The target was a blue (type 1) copper domain-containing protein from a cyanobacterium; its sequence may represent a single domain. The site was a loop-rich surface with several acidic side chains, approached by an antibody Fv. All structures and binding effects here came from computation rather than measurement.

Target sequence: MVRAKTIVKSLLAVVALTGLAACQTELEVPNDAVSGDGTVDENVMLNTQPTISVAMNAEGREFSLDGDEEANPTLSVPQGSMVEVTFCSTGGTHDWVVDELNVATEQVSDGDECSTVQFTADQVGEFEYYCSVGNHREEGMVGVLIVE

Starting design: VH: DVQLQESGPSLVKPSQTLSLTCSVTGDSNTNFLDSWIRKFPGNRLEYMGYVDDLGDTAYNPSLKSRISITRDTSKNQYYLDLNSVTTEDTATYYCANKPYYYWGQGTLVTVSA VL: DIVLTQSPATLSVTPGNSVSLSCRASQSVFTRLHWYQQKSHESPRLLIKAATQSMSGIPSRFSGSGSGTDFTLSINSVETEDFGMYFCQQNYGDGWTFGGGTKLEIK

Numbering runs sequentially along each chain. Antibody residues are marked VH or VL, and unmarked residues are the target's.

## Round 1

For binding to the target, VH F32K with VL F30R was predicted to be detrimental. VH Phe32 in CDR-H1 had grazed Thr93 and Ser109, and VL Phe30 in CDR-L1 had rested against Asp99. Positive charges might seem suited to an acidic surface, but the variant had no reliable pose.

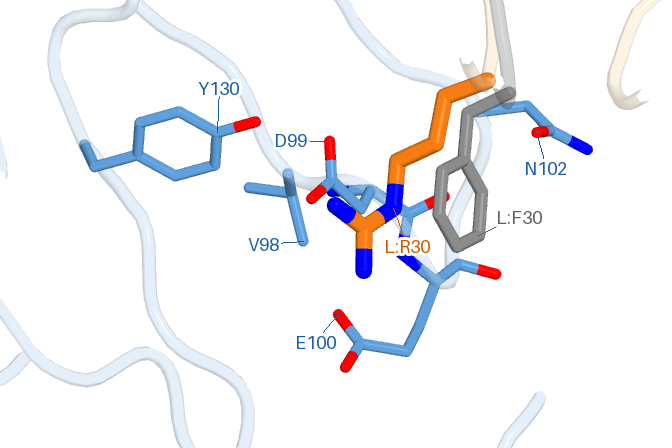
VL F30R overlaid on the earlier pose near Asp99 and Asn102, with the old side chain gray, the new one orange and target residues blue. These views use one predicted model apiece and draw its polar contacts as dashes; the text counts only contacts that most of the models share.

## Round 2

The VL F30L variant was predicted to bind better than the starting design. VL Leu30 packed against Asn102 instead of Asp99, which gained a hydrogen bond from VL Tyr92. A compact, branched side chain may have fitted this edge better than a ring. This became the working design.

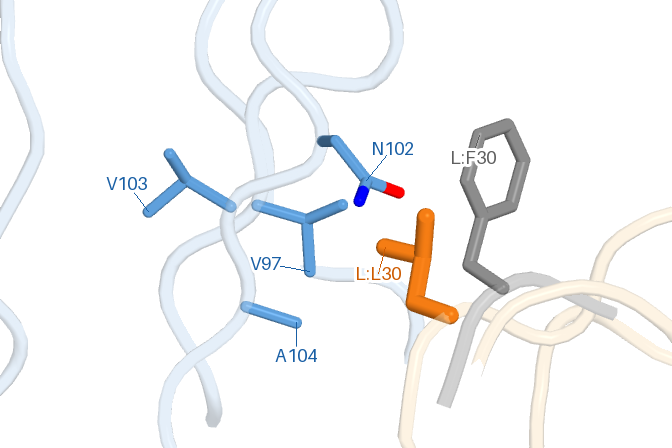
VL F30L near Asn102 and Ala104, with the old binder overlaid on the new pose.

## Round 3

With VH N29P and Y50R plus VL L30P and G93L, the modelled hold on the target was looser than the working design's. VH Tyr50 had hydrogen-bonded to the Gly134 backbone and VL Leu30 had packed against Asn102; the other positions made only glancing contact. No dependable pose emerged. The prolines may have distorted their loops, but no mutation was isolated.

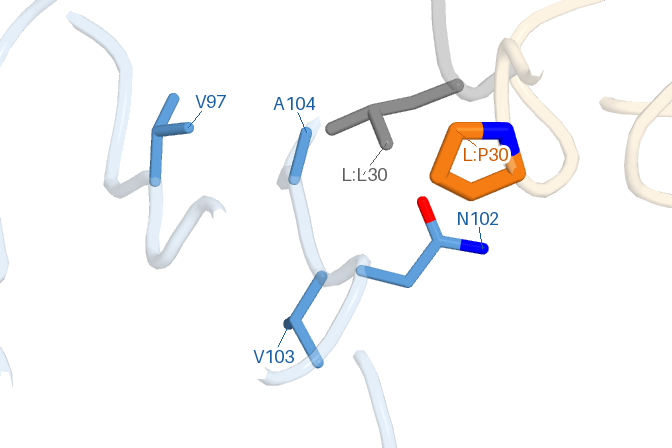
VL L30P near Val97, Asn102 and Ala104.

## Round 4

VH D52P with VL R32L was predicted to be strongly detrimental to binding. VH Asp52 in CDR-H2 had formed a salt bridge with Arg61 and a hydrogen bond with His136, while VL Arg32 in CDR-L1 had paired with Asp95. Nonpolar replacements could supply none of these bonds, which may explain why the variant could not be placed with confidence.

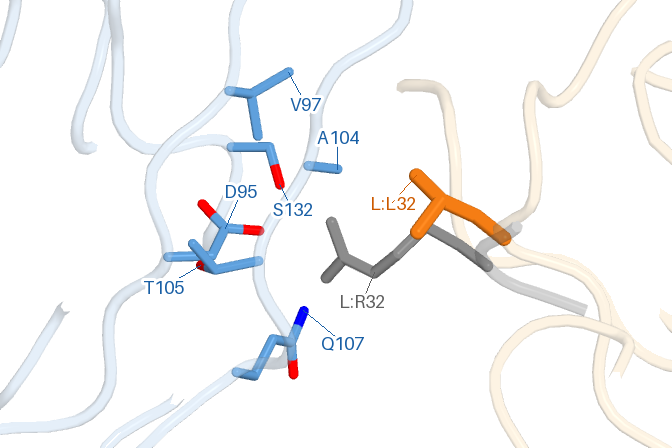
VL R32L overlaid on the earlier pose near Asp95 and Gln107.

## Round 5

The VH D56E, VL Y92H variant was a far better predicted binder than the working design, and replaced it. The longer VH Glu56 kept the salt bridge to Arg61 without lying close to Glu139, perhaps easing repulsion. VL His92 in CDR-L3 gave up the bond to Asp99 and only brushed Tyr130. Elsewhere, VH Tyr100 gained a hydrogen bond to Glu106, and VL Arg32 to the Thr105 backbone. Either mutation, or both, could have been responsible.

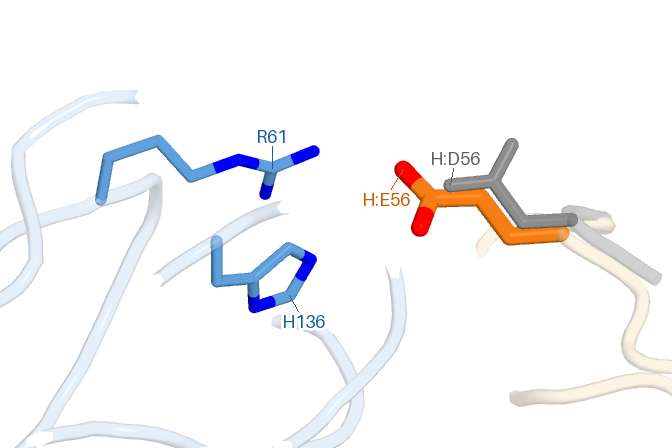
VH D56E near Arg61 and His136, with the old binder overlaid on the new pose.

## Round 6

After VH P99L and VL D94N, the computed hold was about as firm as before. VL Asn94 packed against Gly134 and hydrogen-bonded to its backbone, where the aspartate had scarcely reached. VH Leu99 in CDR-H3 newly grazed Glu106, but VH Tyr100 lost its bond there. Gains and losses may have cancelled, and the working design stayed.

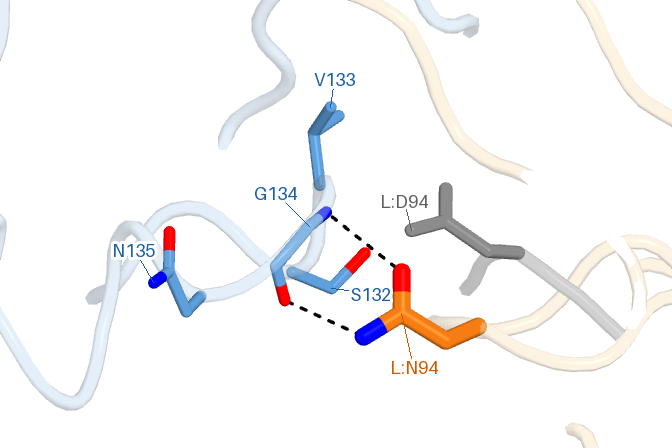
VL D94N near Gly134 and Asn135.

## Round 7

For binding, VH N31D with VL R32N was predicted to be harmful. In a shifted pose, VH Asp31 made new hydrogen bonds with Gly92 and Thr93 but sat near the like-charged Asp110. The short VL Asn32 lost the arginine's bonds to Asp95, Thr105 and Ser132, and VH Tyr100 and VH Tyr101 both let go of Glu106. These costs apparently outweighed the new bonds.

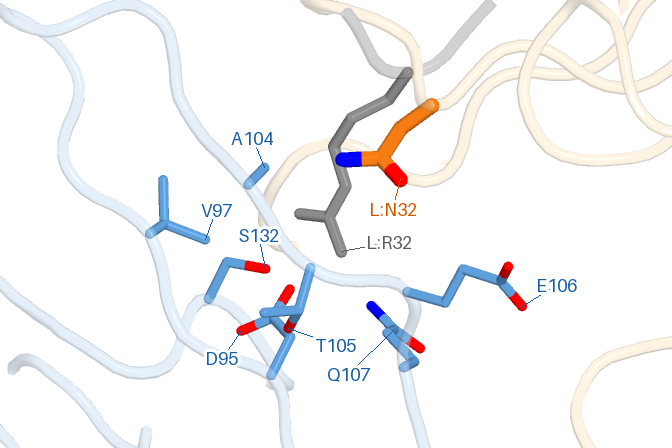
VL R32N near Asp95, Thr105 and Ser132.

## Round 8

VL R32Y alone made a far worse predicted binder than the working design. No reliable pose remained. The arginine had linked Asp95, the Thr105 backbone and Ser132 while lying against Ala104; a bulky, uncharged tyrosine probably could not fit that arrangement.

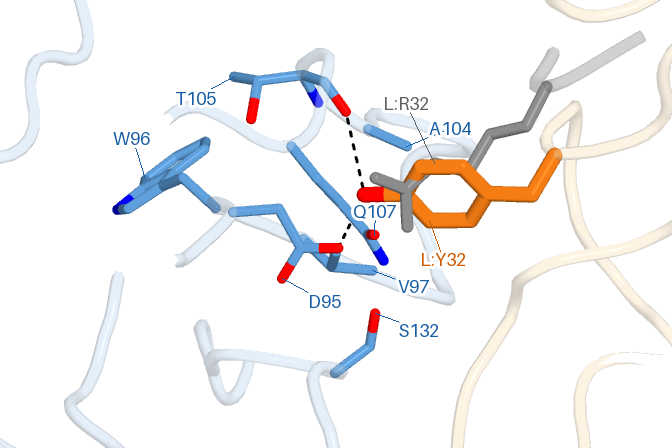
VL R32Y near Asp95, Ala104 and Thr105.

## Round 9

Judged against the working design, the VL R32Y, N91T variant's predicted hold was far looser. VL Asn91 had only skimmed Gln107. Threonine there did not rescue the tyrosine substitution, and the pose was again uncertain.

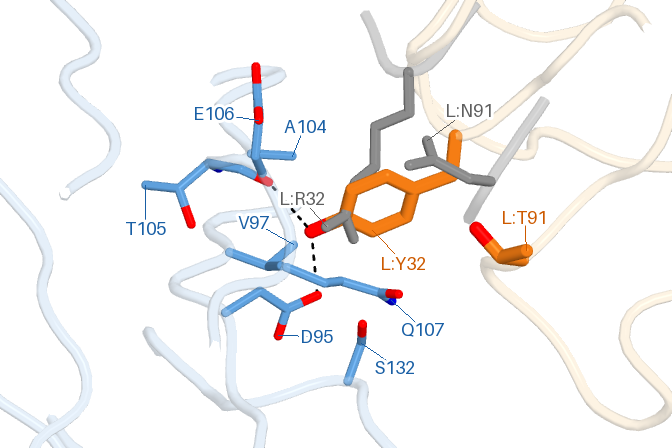
VL R32Y and N91T near Asp95 and Gln107.

## Round 10

VH Y101F with VL L30F was computed to be very unfavorable for binding. Removing the hydroxyl of VH Tyr101 ended its hydrogen bond to Glu106, and VH Tyr100 lost its own. VL Phe30 spread across Val97, Asn102, Val103 and Ala104, and VH Lys98 gained a salt bridge to Asp112, yet these evidently did not compensate.

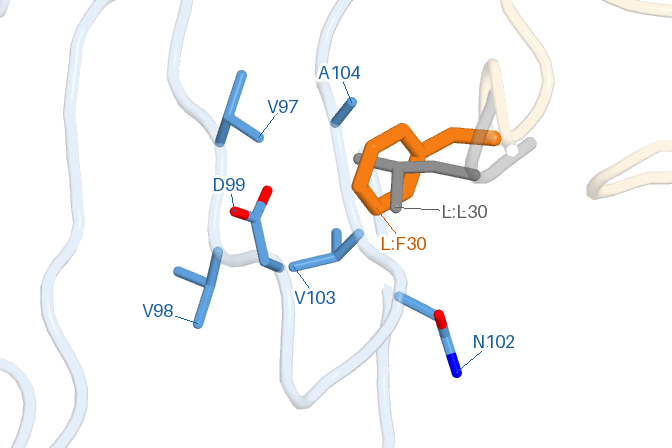
VL L30F near Val97, Asn102, Val103 and Ala104.

## Round 11

The VH L54S, Y101G variant was expected to bind worse than the working design. Serine in CDR-H2 scarcely reached Gly92, which the leucine had covered, and glycine in CDR-H3 could not bond to Glu106. Either loss could have mattered.

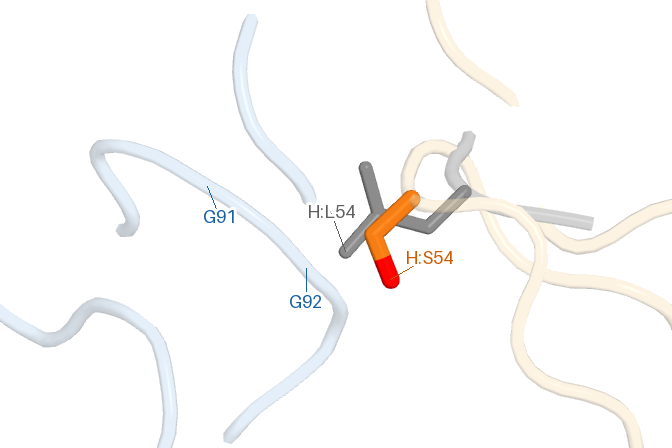
VH L54S near Gly91 and Gly92.

## Round 12

With VH A58V and P99L, the modelled hold was firmer, and both mutations entered the working design. VH position 58 made no lasting contact before or after, and VH Leu99 only grazed Glu106. However, VH Asp52 gained a hydrogen bond to the Thr93 backbone and VH Leu54 packed against Gly91, suggesting an indirect effect. VH P99L had also appeared in the neutral round 6, so its own contribution stayed unclear.

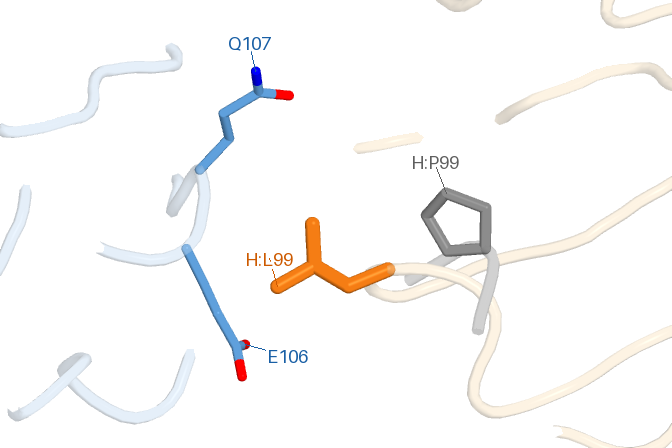
VH P99L near Glu106 and Gln107.

## Round 13

For binding, VH D53Y and Y101I together with VL L30N and R32L were predicted to be severely detrimental. The original side chains had bonded to the Gly92 backbone (VH Asp53), Glu106 (VH Tyr101) and Asp95 (VL Arg32), while VL Leu30 lay against Asp99. No credible pose was found, plausibly because so much polar anchoring changed at once.

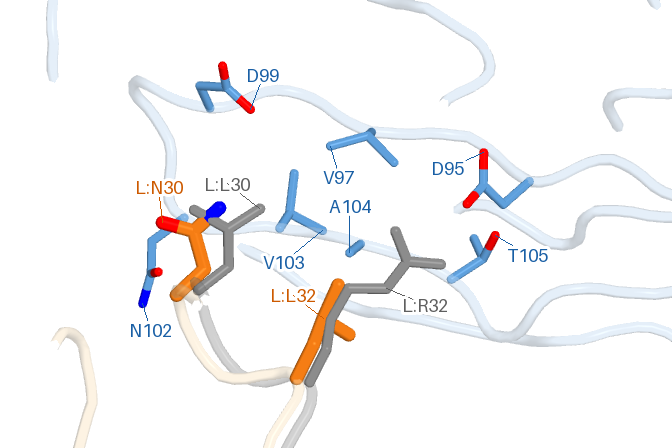
VL R32L and L30N overlaid on the earlier pose near Asp95, Asp99 and Asn102.

## Round 14

The variant carrying VH F32L and L33Y with VL H92Y and G93L was a much worse predicted binder than the working design. VH position 33 traded packing on Thr93 for Ser109, and VL Tyr92 gained hydrogen bonds to Asp99, Tyr130 and Ser132. Meanwhile, VL Arg32 lost its bond to Ser132 and VL Asn91 its backbone bond to Gln107. Leucine in place of VL Gly93 may have disturbed CDR-L3, though the contacts did not clearly explain so large a drop.

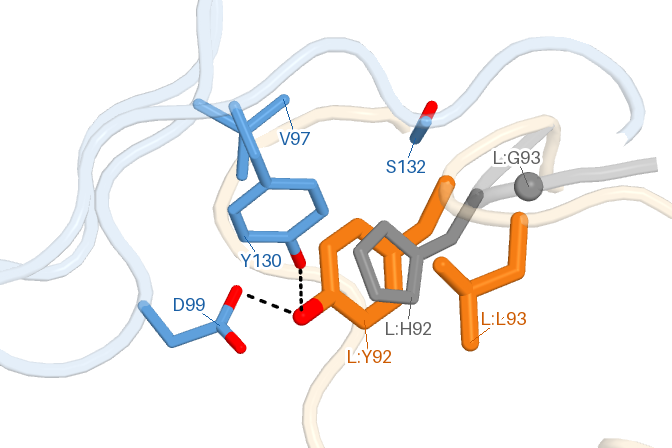
VL H92Y and G93L near Asp99, Tyr130 and Ser132.

## Round 15

With VL L30M alone, the predicted hold was far looser than the working design's. Methionine packed against Asn102 rather than Asp99, and the pose shifted. VH Asp52 left Thr93 for Arg61, and VH Glu56 approached Glu139. The longer, unbranched side chain may have seated the Fv less well.

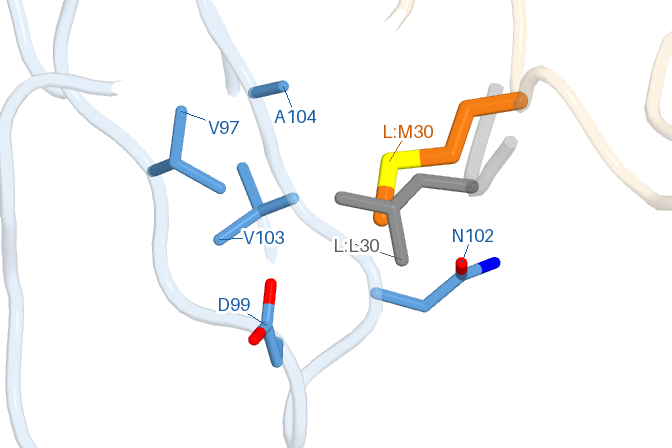
VL L30M near Asp99 and Asn102.

## Round 16

VH N31S with VL T31I, R32H and S54L was predicted to benefit binding, and all were kept. VH Ser31 made new hydrogen bonds with Gly92 and Thr93, as the aspartate had in round 7, but brought no negative charge to Asp110. VL Ile31 packed against Ala104 and Glu106, where threonine had only brushed Asn102. VL His32 replaced the Asp95 salt bridge with a hydrogen bond, kept the Thr105 backbone bond and lay against Gln107. VL Leu54 stayed out of contact.

The pose shifted, and VH Asp52 again left Thr93 for Arg61, so that switch alone probably did not explain round 15. No mutation could be credited individually.

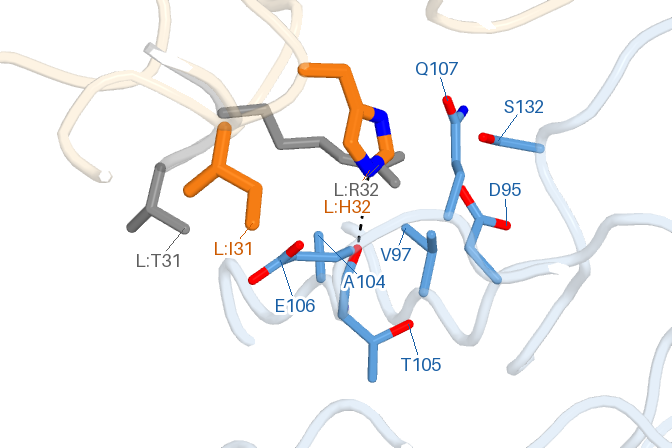
VL R32H and T31I near Asp95, Ala104, Thr105 and Glu106.

## The final design

The round 16 variant was the best overall, with a confidently modelled interface and far better predicted binding than the start. It carried VH N31S, D56E, A58V and P99L, and VL F30L, T31I, R32H, S54L and Y92H.

Final design: VH: DVQLQESGPSLVKPSQTLSLTCSVTGDSNTSFLDSWIRKFPGNRLEYMGYVDDLGETVYNPSLKSRISITRDTSKNQYYLDLNSVTTEDTATYYCANKLYYYWGQGTLVTVSA VL: DIVLTQSPATLSVTPGNSVSLSCRASQSVLIHLHWYQQKSHESPRLLIKAATQLMSGIPSRFSGSGSGTDFTLSINSVETEDFGMYFCQQNHGDGWTFGGGTKLEIK

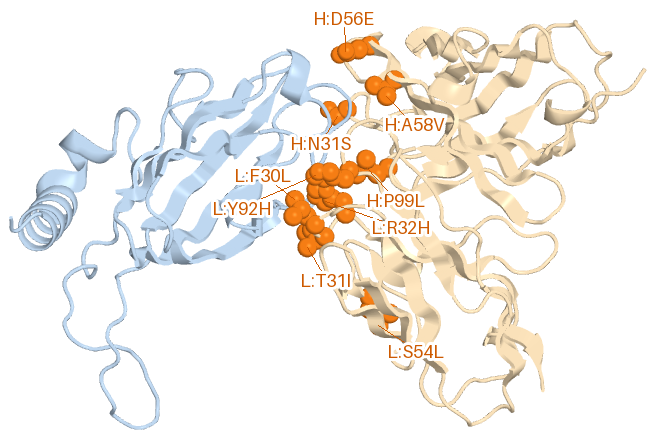
The final complex, with the target pale blue, the binder pale orange and side chains that differ from the start as orange spheres.

## What the target wanted

The predictions favored a hydrogen-bond donor at VL 32 able to reach both Asp95 and the Thr105 backbone: arginine, or histidine alongside its accompanying mutations. They also favored branched aliphatic residues nearby, with leucine at VL 30 and isoleucine at VL 31 against Ala104. Acidic residues at VH 52 and 56 paired with Arg61, while VH Lys98 met Asp112 and VL Lys49 met Glu106. The Gly92–Thr93 loop was engaged by small polar residues at VH 31 and 53 and by leucines at VH 33 and 99. VL Asn91 bonded to Gln107, and VL Gly93 to the Ser132 and Gly134 backbones.

The clearest things to avoid were tyrosine at VL 32 and methionine or phenylalanine at VL 30. Leucine or asparagine at VL 32, leucine at VL 93, aspartate at VH 31 and any replacement of VH Tyr101 also fared poorly, although only in combinations. Extra contacts alone did not ensure better predicted binding, especially when existing polar bonds were lost.